Design review of a minibinder against a chalcone isomerase domain-containing protein

The starting design was a helical minibinder of 66 residues, directed at a chalcone isomerase domain-containing protein from Pseudomonadota. All structures and binding outcomes here were predicted by computation, and none came from an assay.

Target sequence: MLRICVFTLIFLSSSSAVKKSFGDENLVYGDTRSNVCEECKFLNGRGFLRFFGFKIYEAKLLSEYKSGEIFNSKFFLRIKYFRDFKGKDIAKVSLKEMHRLNLIAKDKESVWLAWMEDNFPDIKKNDVLTGFYKPEEGITLHHNETVVTTFNDKDFARAFFLIWLHENTSEPKLRQELLEFRENS

Starting design: QEEESDEEEKELVKIVLKAYKKSGGKMSEEEIFKLVKKLLKKRGINDPDEAIQIAIRVFIKIMLQQ

The two are predicted to dock like this:
């Protein structure tokens, strides 16, 4: 049975039991933080999307507050890709996942798709795409630490990050990894 | 060089999509990946990065057609 979301393709290979090393938690946050969100000091988690054991991307979630409803705080999701993707494919798959999760506001589907197709860059191996969420405002998209665009549609911004953070996400293991260190409130 | 690779890749994607459709959408992700590897091997290519790239393109097309 095929999964719906390619950016977050999971093959749950089993039991990997693994082993998130605590050493990874000592990674420096400052460089990414200073370019996107200085106040986003708290690492909520770090995970990988894998396909047949191969890394597709690494994702890190950093936020202003370590607890509470995450959408009440500034945060960013930093994705380092290990494979090439077309920006228009990213846009279409993102919309399809938003649709599956029932996140698309009435009459917004074509507007949201057009914006993503016009603004999502083509991704080369080792590129970093970072989404910066501002509560009640919108999303700013960075490509390799350069601002690409800002979209001041708060409903879109929430829907987009719910692709990873929704309780019914297609990638429940990745969601768990992205929230591993976030404190319950 | 890249253009020749793109044409070969497109042909392989088409072959795998045809097999998926003939299965009635019943091929698992593992079966699709195994088929991609088999087709590449028949063409003298044993590069796992290329196999993954082709499989990803197949999955994207399946997802967007449904």
């Amino acid at each position: 049975m095929l999964r719906i979301c390619v950016f977050t393709l999971i093959f749950l290979s089993s039991s990997s039991a693994v082993k998130k090393s605590f050493g990874d938690e000592n990674l420096v946050y400052g460089d990414t933080r200073s370019n996107v969100c200085e106040e986003c000091k708290f690492l909520n988690g770090r995970g990988f999307l894998r396909f047949f054991g191969f890394k597709i991307y690494e994702a890190k979630l950093l936020s202003e507050y370590k607890s509470g409803e995450i959408f009440n705080s500034k945060f960013f999701l930093r994705i380092k890709y290990f494979r090439d993707f077309k920006g228009k494919d990213i846009a279409k798959v993102s919309l399809k996942e938003m649709h599956r999760l029932n996140l698309i506001a009435k009459d917004k589907e074509s507007v949201w798709l057009a914006w993503m197709e016009d603004n999502f860059p083509d991704i080369k191996k080792n590129d970093v795409l970072t989404g910066f969420y501002k509560p009640e405002e919108g999303i700013t998209l960075h490509h390799n630490e350069t601002v690409v665009t800002t979209f001041n549609d708060k409903d879109f911004a929430r829907a987009f990050f719910l692709i990873w953070l929704h309780e019914n996400t297609s990638e429940p293991k990745l969601r768990q990894e992205l929230l591993e260190f976030r404190e319950n409130s | 060089q890249e253009e020749e690779s793109d044409e070969e890749e497109k042909e392989l994607v088409k072959i795998v999509l045809k097999a998926y459709k003939k299965s009635g959408g019943k091929m698992s992700e593992e079966e699709i990946f195994k088929l991609v590897k088999k087709l590449l091997k028949k063409r003298g290519i044993n590069d796992p990065d290329e196999a993954i790239q082709i499989a990803i393109r197949v999955f994207i097309k399946i997802m967007l057609q449904q």

Residues are the binder's unless marked as the target's. Helix 3 made most of the contacts. I52, I56 and F59 lay along a hydrophobic surface formed by target F51, F52, F54 and F85, and D49 formed a salt bridge with target R83. Further along, I60, M63 and L64 reached target V6, D89, K92, V93 and K96. Y20 in helix 1 and E29, E30 and F33 in helix 2 covered target L2 and F52. Each trial was made from, and compared with, the best design so far, called the parent sequence.

Trial 1. Here Y to I at position 20, E to A at 29, I to N at 52 and F to L at 59 sharply lowered predicted binding. No reliable bound structure emerged. The original side chains had covered target L2, F51, F52 and F54, so lost hydrophobic contact was a plausible cause, though no single replacement could be blamed.

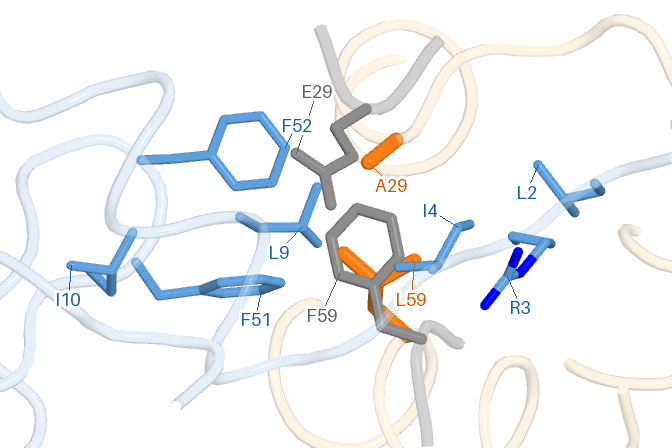
E to A at 29 and F to L at 59 near target L2, F51 and F52, with old side chains gray, new ones orange and target residues blue. Dashes in these pictures mark polar contacts in a single prediction; a bond that most other predictions lack is treated as absent in the text.

Trial 2. S to R at position 5 and Q to L at 66 left the design a stronger binder in the prediction. Position 5 had no consistent target contact either way. Position 66 exchanged a backbone hydrogen bond to target K96 for nonpolar contact with target L2, and F33 gained target F51. These contacts may have outweighed losses at E29, I52 and I60. Both replacements entered the parent sequence.

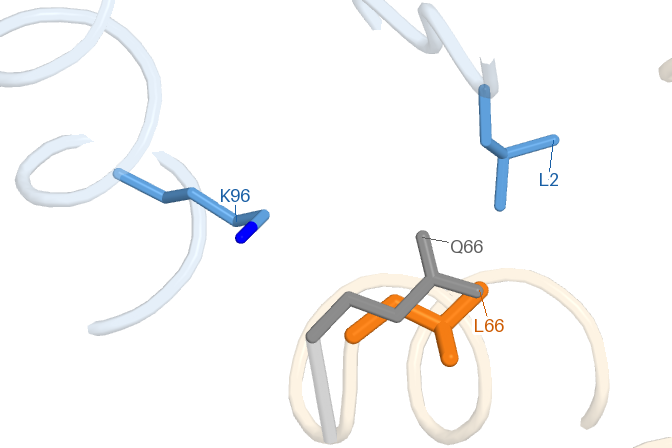
Q to L at 66, with target L2 and K96.

Trial 3. E to M at position 2 with L to K at 66 amounted to a downgrade in predicted binding. Neither residue at position 2 held a steady contact. K66 left target L2 for target I4 and restored the backbone bond to target K96, while F33 lost target F51. This partly undid the preceding changes, which may explain the decline. The parent sequence stayed.

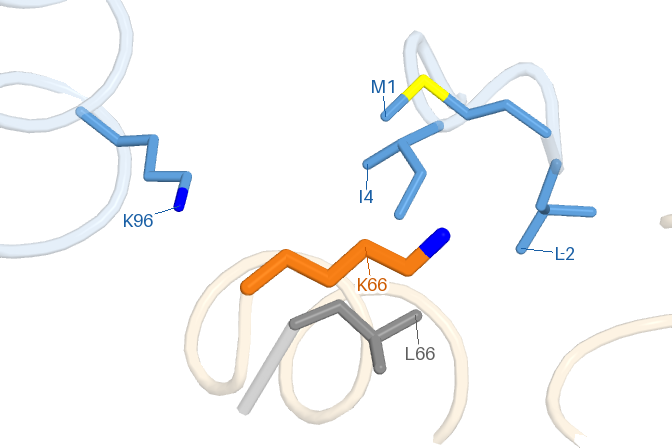
L to K at 66, with target L2, I4 and K96.

Trial 4. Here D to N at position 6, Q to F at 53 and F to I at 59 greatly reduced computed binding. Position 6 stayed off the interface. F53 rested against target D84 but could not keep the glutamine's hydrogen bond to its backbone. I59 retained target F51 and lost target F52, suggesting that a smaller, branched side chain could not span both rings.

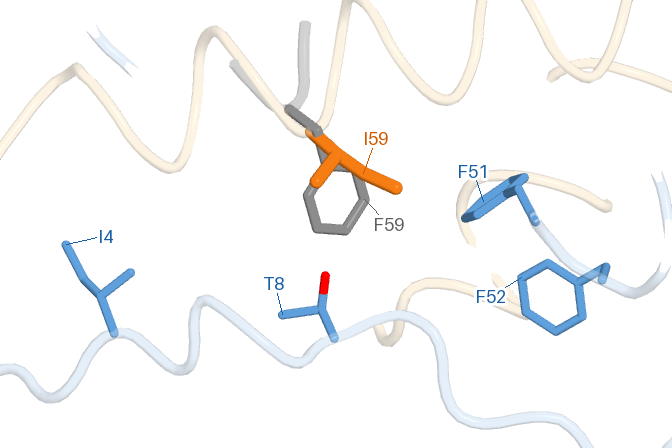
F to I at 59, with target F51 and F52.

Trial 5. E to K at position 29, D to S at 49, F to L at 59 and L to H at 64 left a far weaker predicted binder. Its position on the target was uncertain. The replacements removed the carboxylate paired with target R83, the ring against target F51 and F52, and the leucine against target K92 and V93. They also reversed the charge of E29, which had hydrogen-bonded to the backbone of target R3 and I4. Any of these could have contributed.

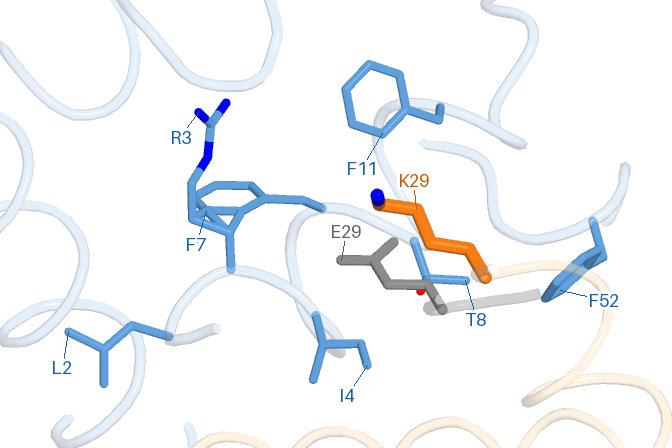
E to K at 29, with target L2, R3 and I4.

Trial 6. K to R at position 21, Q to N at 53, I to A at 56 and M to H at 63 together upgraded predicted binding. H63 kept contact with target I4 and K96, lost target V93, reached target C5 and added hydrogen bonds to the backbone of target I4 and, through its own backbone, to target K96. N53 bonded to target R83, while R57 took over the bond to the target D84 backbone. A56 still touched target F51 and F85, and its small size may have let the helix settle closer, since A55 now met target F51 too. Position 21 remained uninvolved. All four replacements were carried forward, with the credit undivided.

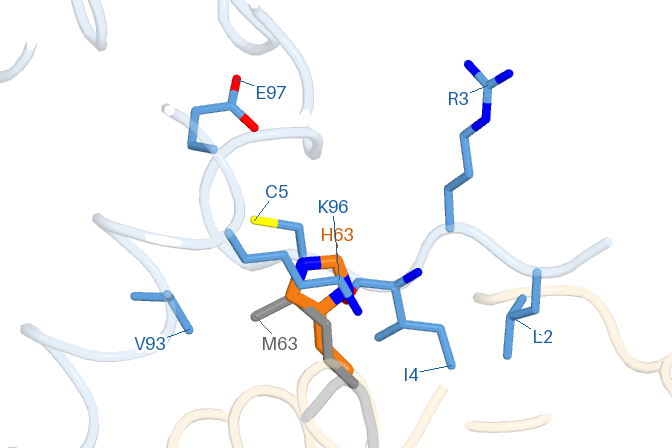
M to H at 63, with target I4, C5, V93 and K96.

Trial 7. Here F to V at position 33 and A to M at 56 cut predicted binding severely. V33 kept target F52 but no longer reached target F51. M56 added target I56 to the alanine's contacts, while Y20 lost a hydrogen bond to the target L2 backbone. Losing the ring or crowding the helix could have been responsible, although isoleucine had fitted at 56 earlier.

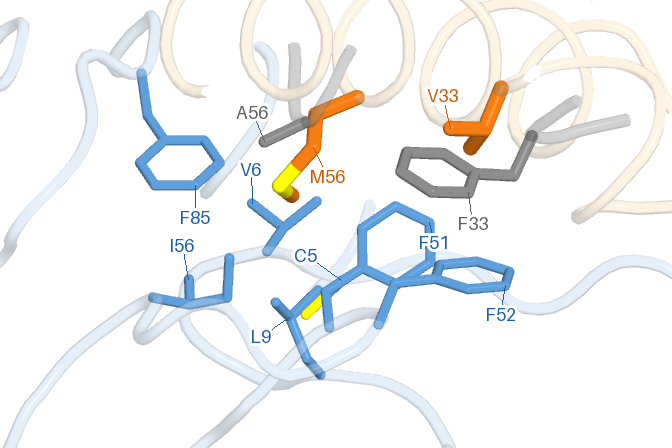
A to M at 56 and F to V at 33, with target F51, F52, I56 and F85.

Trial 8. E to P at position 29, F to Y at 59 and I to V at 60 left an about equally good binder in the model. P29 lost target I4 and only grazed target F52. V60 made just faint contact around target F85 and D89. Y59 lost target I4 but still spanned target F51 and F52, suggesting that either aromatic ring could serve. The parent sequence was retained.

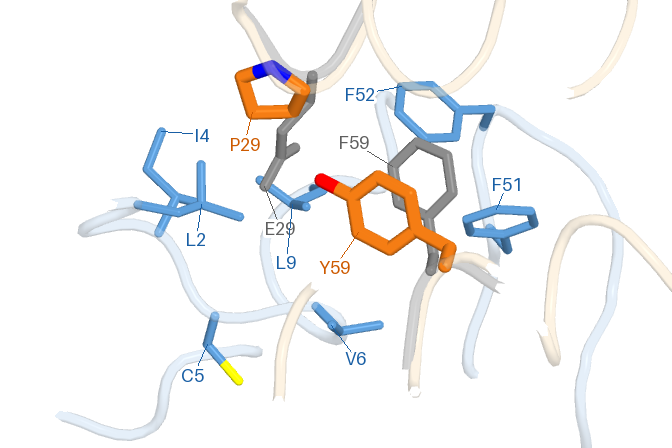
F to Y at 59 and E to P at 29, with target I4, F51 and F52.

Trial 9. E to W at both positions 29 and 30 was roughly neutral for predicted binding. W29 spread from target I4 onto target L2 and V6 and bonded to the target I4 backbone, while W30 firmed up a slight contact with target F52. Helix 3 contacts were rearranged, including the loss of target F51 by I52, which may have offset the added surface. Neither tryptophan was kept.

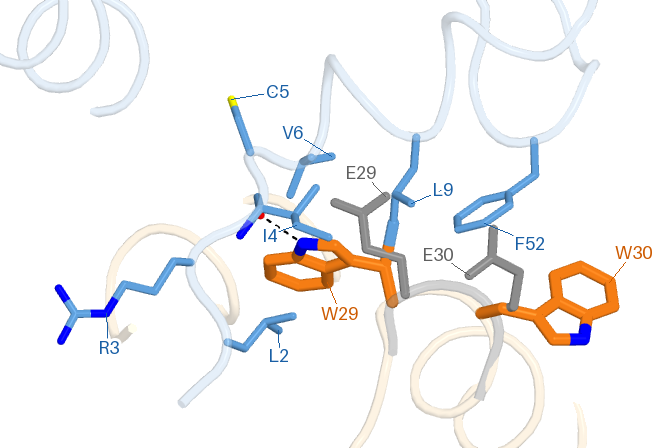
E to W at 29 and 30, with target L2, I4, V6 and F52.

Trial 10. Here G to F at position 25, I to L at 52 and L to F at 66 lowered modelled binding by a large margin. Position 25 only brushed target M1 either way. L52 kept target F51 and F54 and added target R83, while F66 traded target L2 for a backbone bond to target K96. The contacts did not explain so large a drop. Replacing a loop glycine may have strained the binder itself.

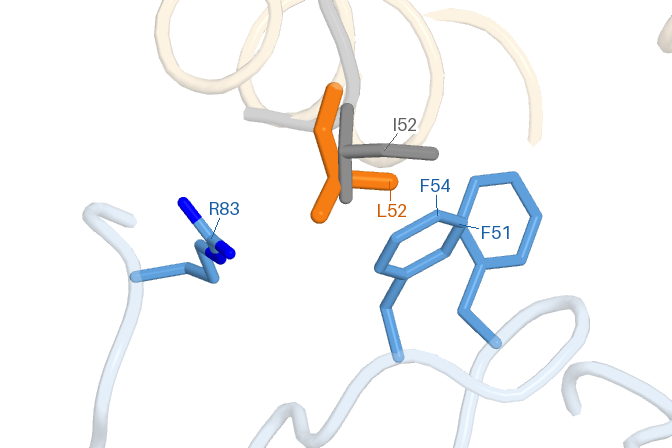
I to L at 52, with target F51, F54 and R83.

Trial 11. I to Y at position 52 and F to M at 59 left the design much weaker in predicted binding. Y52 kept target F54 but exchanged target F51 for target R83. M59 held only target F51, losing target I4 and F52. Both A55 and A56 also left target F51, suggesting that helix 3 no longer sat snugly on the aromatic patch.

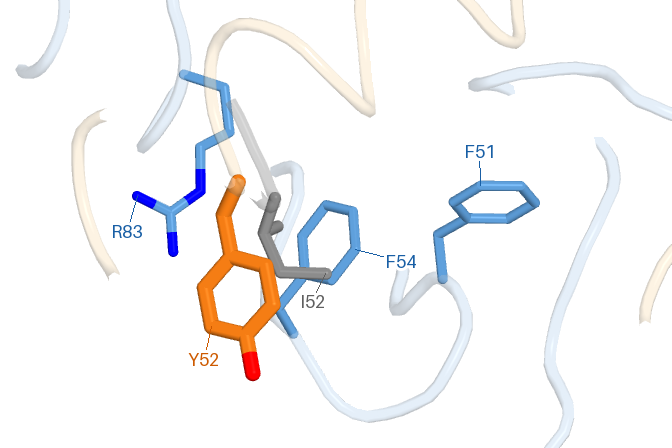
I to Y at 52, with target F51, F54 and R83.

Trial 12. E to M at position 2, A to L at 55 and L to F at 64 made for a downgrade in computed binding. In this parent sequence E2 formed salt bridges with target K86 and K124, which uncharged methionine could only lie against. L55 gained no partner beyond target F51, and F64 shifted from target V93 toward target D89. Lost charge pairing and a ring beside a carboxylate were both plausible costs.

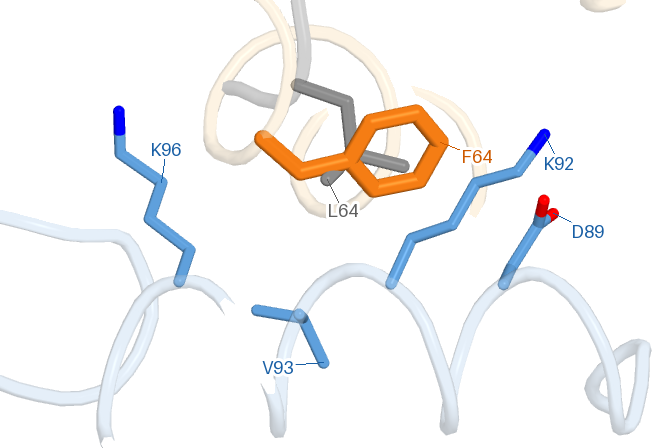
L to F at 64, with target D89, K92 and V93.

Trial 13. Here R to M at position 57 and H to A at 63 steeply lowered predicted binding. M57 stayed against target F85 but lost the hydrogen bond to the target D84 backbone. A63 kept only its own backbone bond to target K96, giving up target I4 and C5. The loss of side-chain hydrogen bonds and the space vacated by the histidine probably mattered, though the replacements were not tested separately.

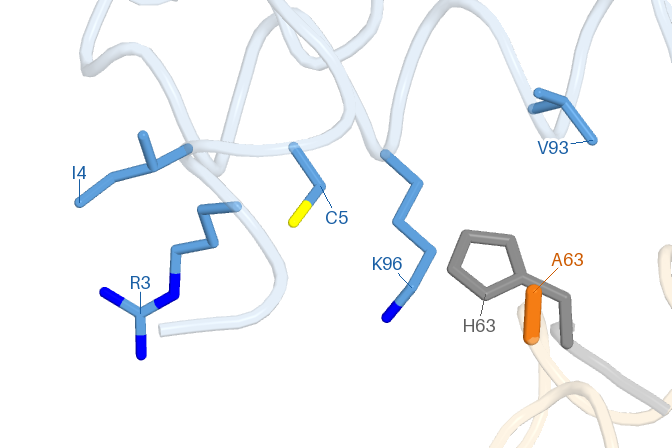
H to A at 63, with target I4, C5 and K96.

Trial 14. Y to L at position 20, S to W at 28, F to M at 59 and L to Y at 64 left a far poorer predicted binder. It shifted on the target, and positions 20 and 28 lost touch with target L2. M59 still met target F51 and F52 but lost target I4. Y64 gained hydrogen bonds with target K96 and E97, which apparently did not make up for F33 and I52 leaving target F51.

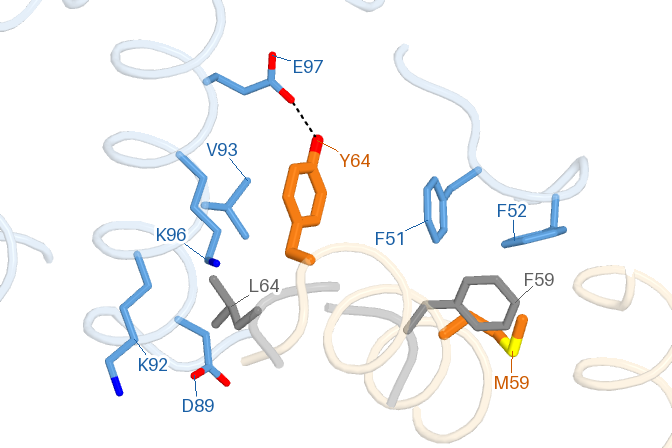
L to Y at 64 and F to M at 59, with target F51, F52, K96 and E97.

Trial 15. E to P at position 29, P to L at 48 and Q to A at 65 counted as an upgrade to predicted binding. L48 reached target F54, where proline had made no steady contact, extending the hydrophobic face of helix 3. Position 29 moved from target I4 to target L2, and position 65 stayed off the interface. Since P29 had also appeared in a neutral trial, L48 was the likelier contributor, though it was not isolated. All three replacements entered the parent sequence.

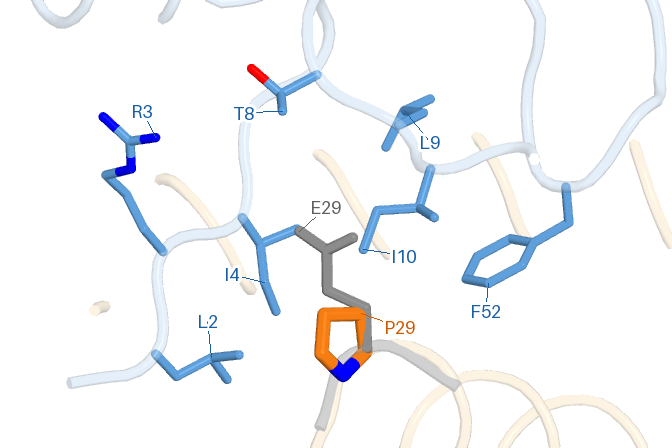
E to P at 29, with target L2 and I4.

Trial 16. Here K to A at position 18 and R to N at 57 kept predicted binding about steady. Position 18 lay outside the interface. N57 preserved both the hydrogen bond to the target D84 backbone and the contact with target F85, suggesting that a hydrogen-bond donor mattered more here than positive charge. The parent sequence was unchanged.

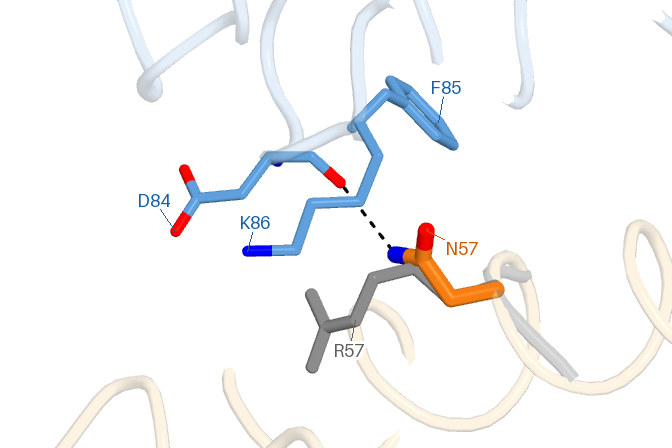
R to N at 57, with target D84 and F85.

Trial 17. A to G at position 56, I to V at 60 and L to M at 66 left the design a much weaker binder by prediction. No dependable pose was found. V60 had been tolerated in trial 8, and L66 had only skimmed the target. Suspicion therefore fell on G56, which removed the methyl group against target F51 and F85 and could have destabilized the helix.

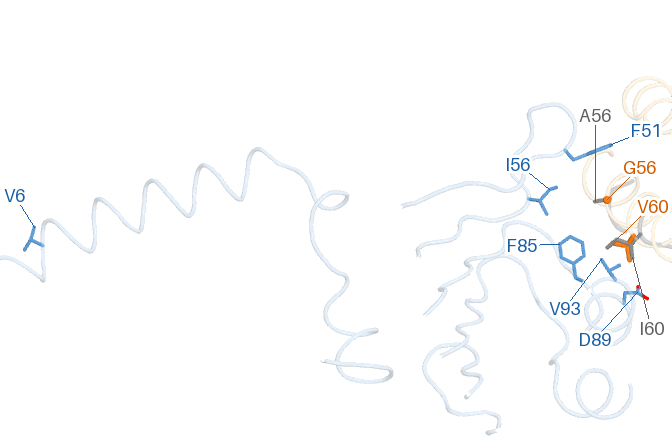
I to V at 60 and A to G at 56, with target V6, F51, F85 and D89.

The best design overall came from trial 15 and combined its replacements with those of trials 2 and 6. It was predicted to bind far better than the starting design, with a confidently modelled interface.

Final design: QEEERDEEEKELVKIVLKAYRKSGGKMSPEEIFKLVKKLLKKRGINDLDEAINIAARVFIKIHLAL

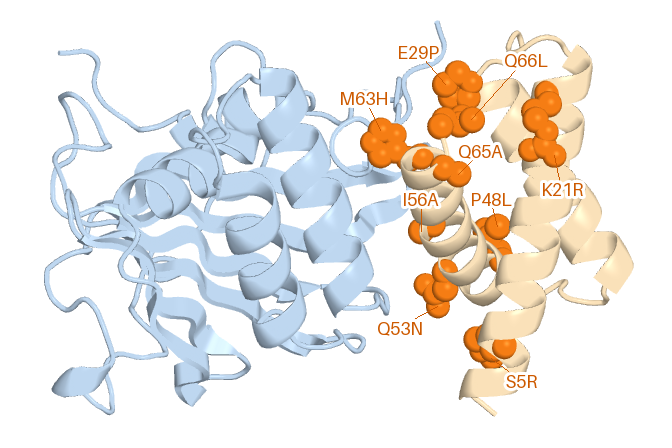
The whole final complex, with the target pale blue, the binder pale orange and side chains that differ from the start shown as orange spheres.

The predictions favored a close-fitting hydrophobic face on helix 3, supported by F33, against target F51, F52, F54 and F85. The most consistent preference was for an aromatic ring at 59: phenylalanine or tyrosine served, whereas every design with leucine, isoleucine or methionine there fared far worse. The best arrangement also had leucine at 48, isoleucine at 52, alanine at 55 and 56, isoleucine at 60 and leucine at 64, with Y20 against target L2.

Around that face, the predictions favored histidine at 63 for the target I4 backbone, a donor such as arginine or asparagine at 57 for the target D84 backbone, D49 and N53 for target R83, and an acidic residue at 2 for target K86. Positions 29 and 30 tolerated large rings without a net gain. The computed results argued against rings at 64, glycine or methionine at 56, departures from isoleucine at 52, and smaller side chains at 20, 33 or 63. Because replacements were always made in groups, each of these preferences remained an inference.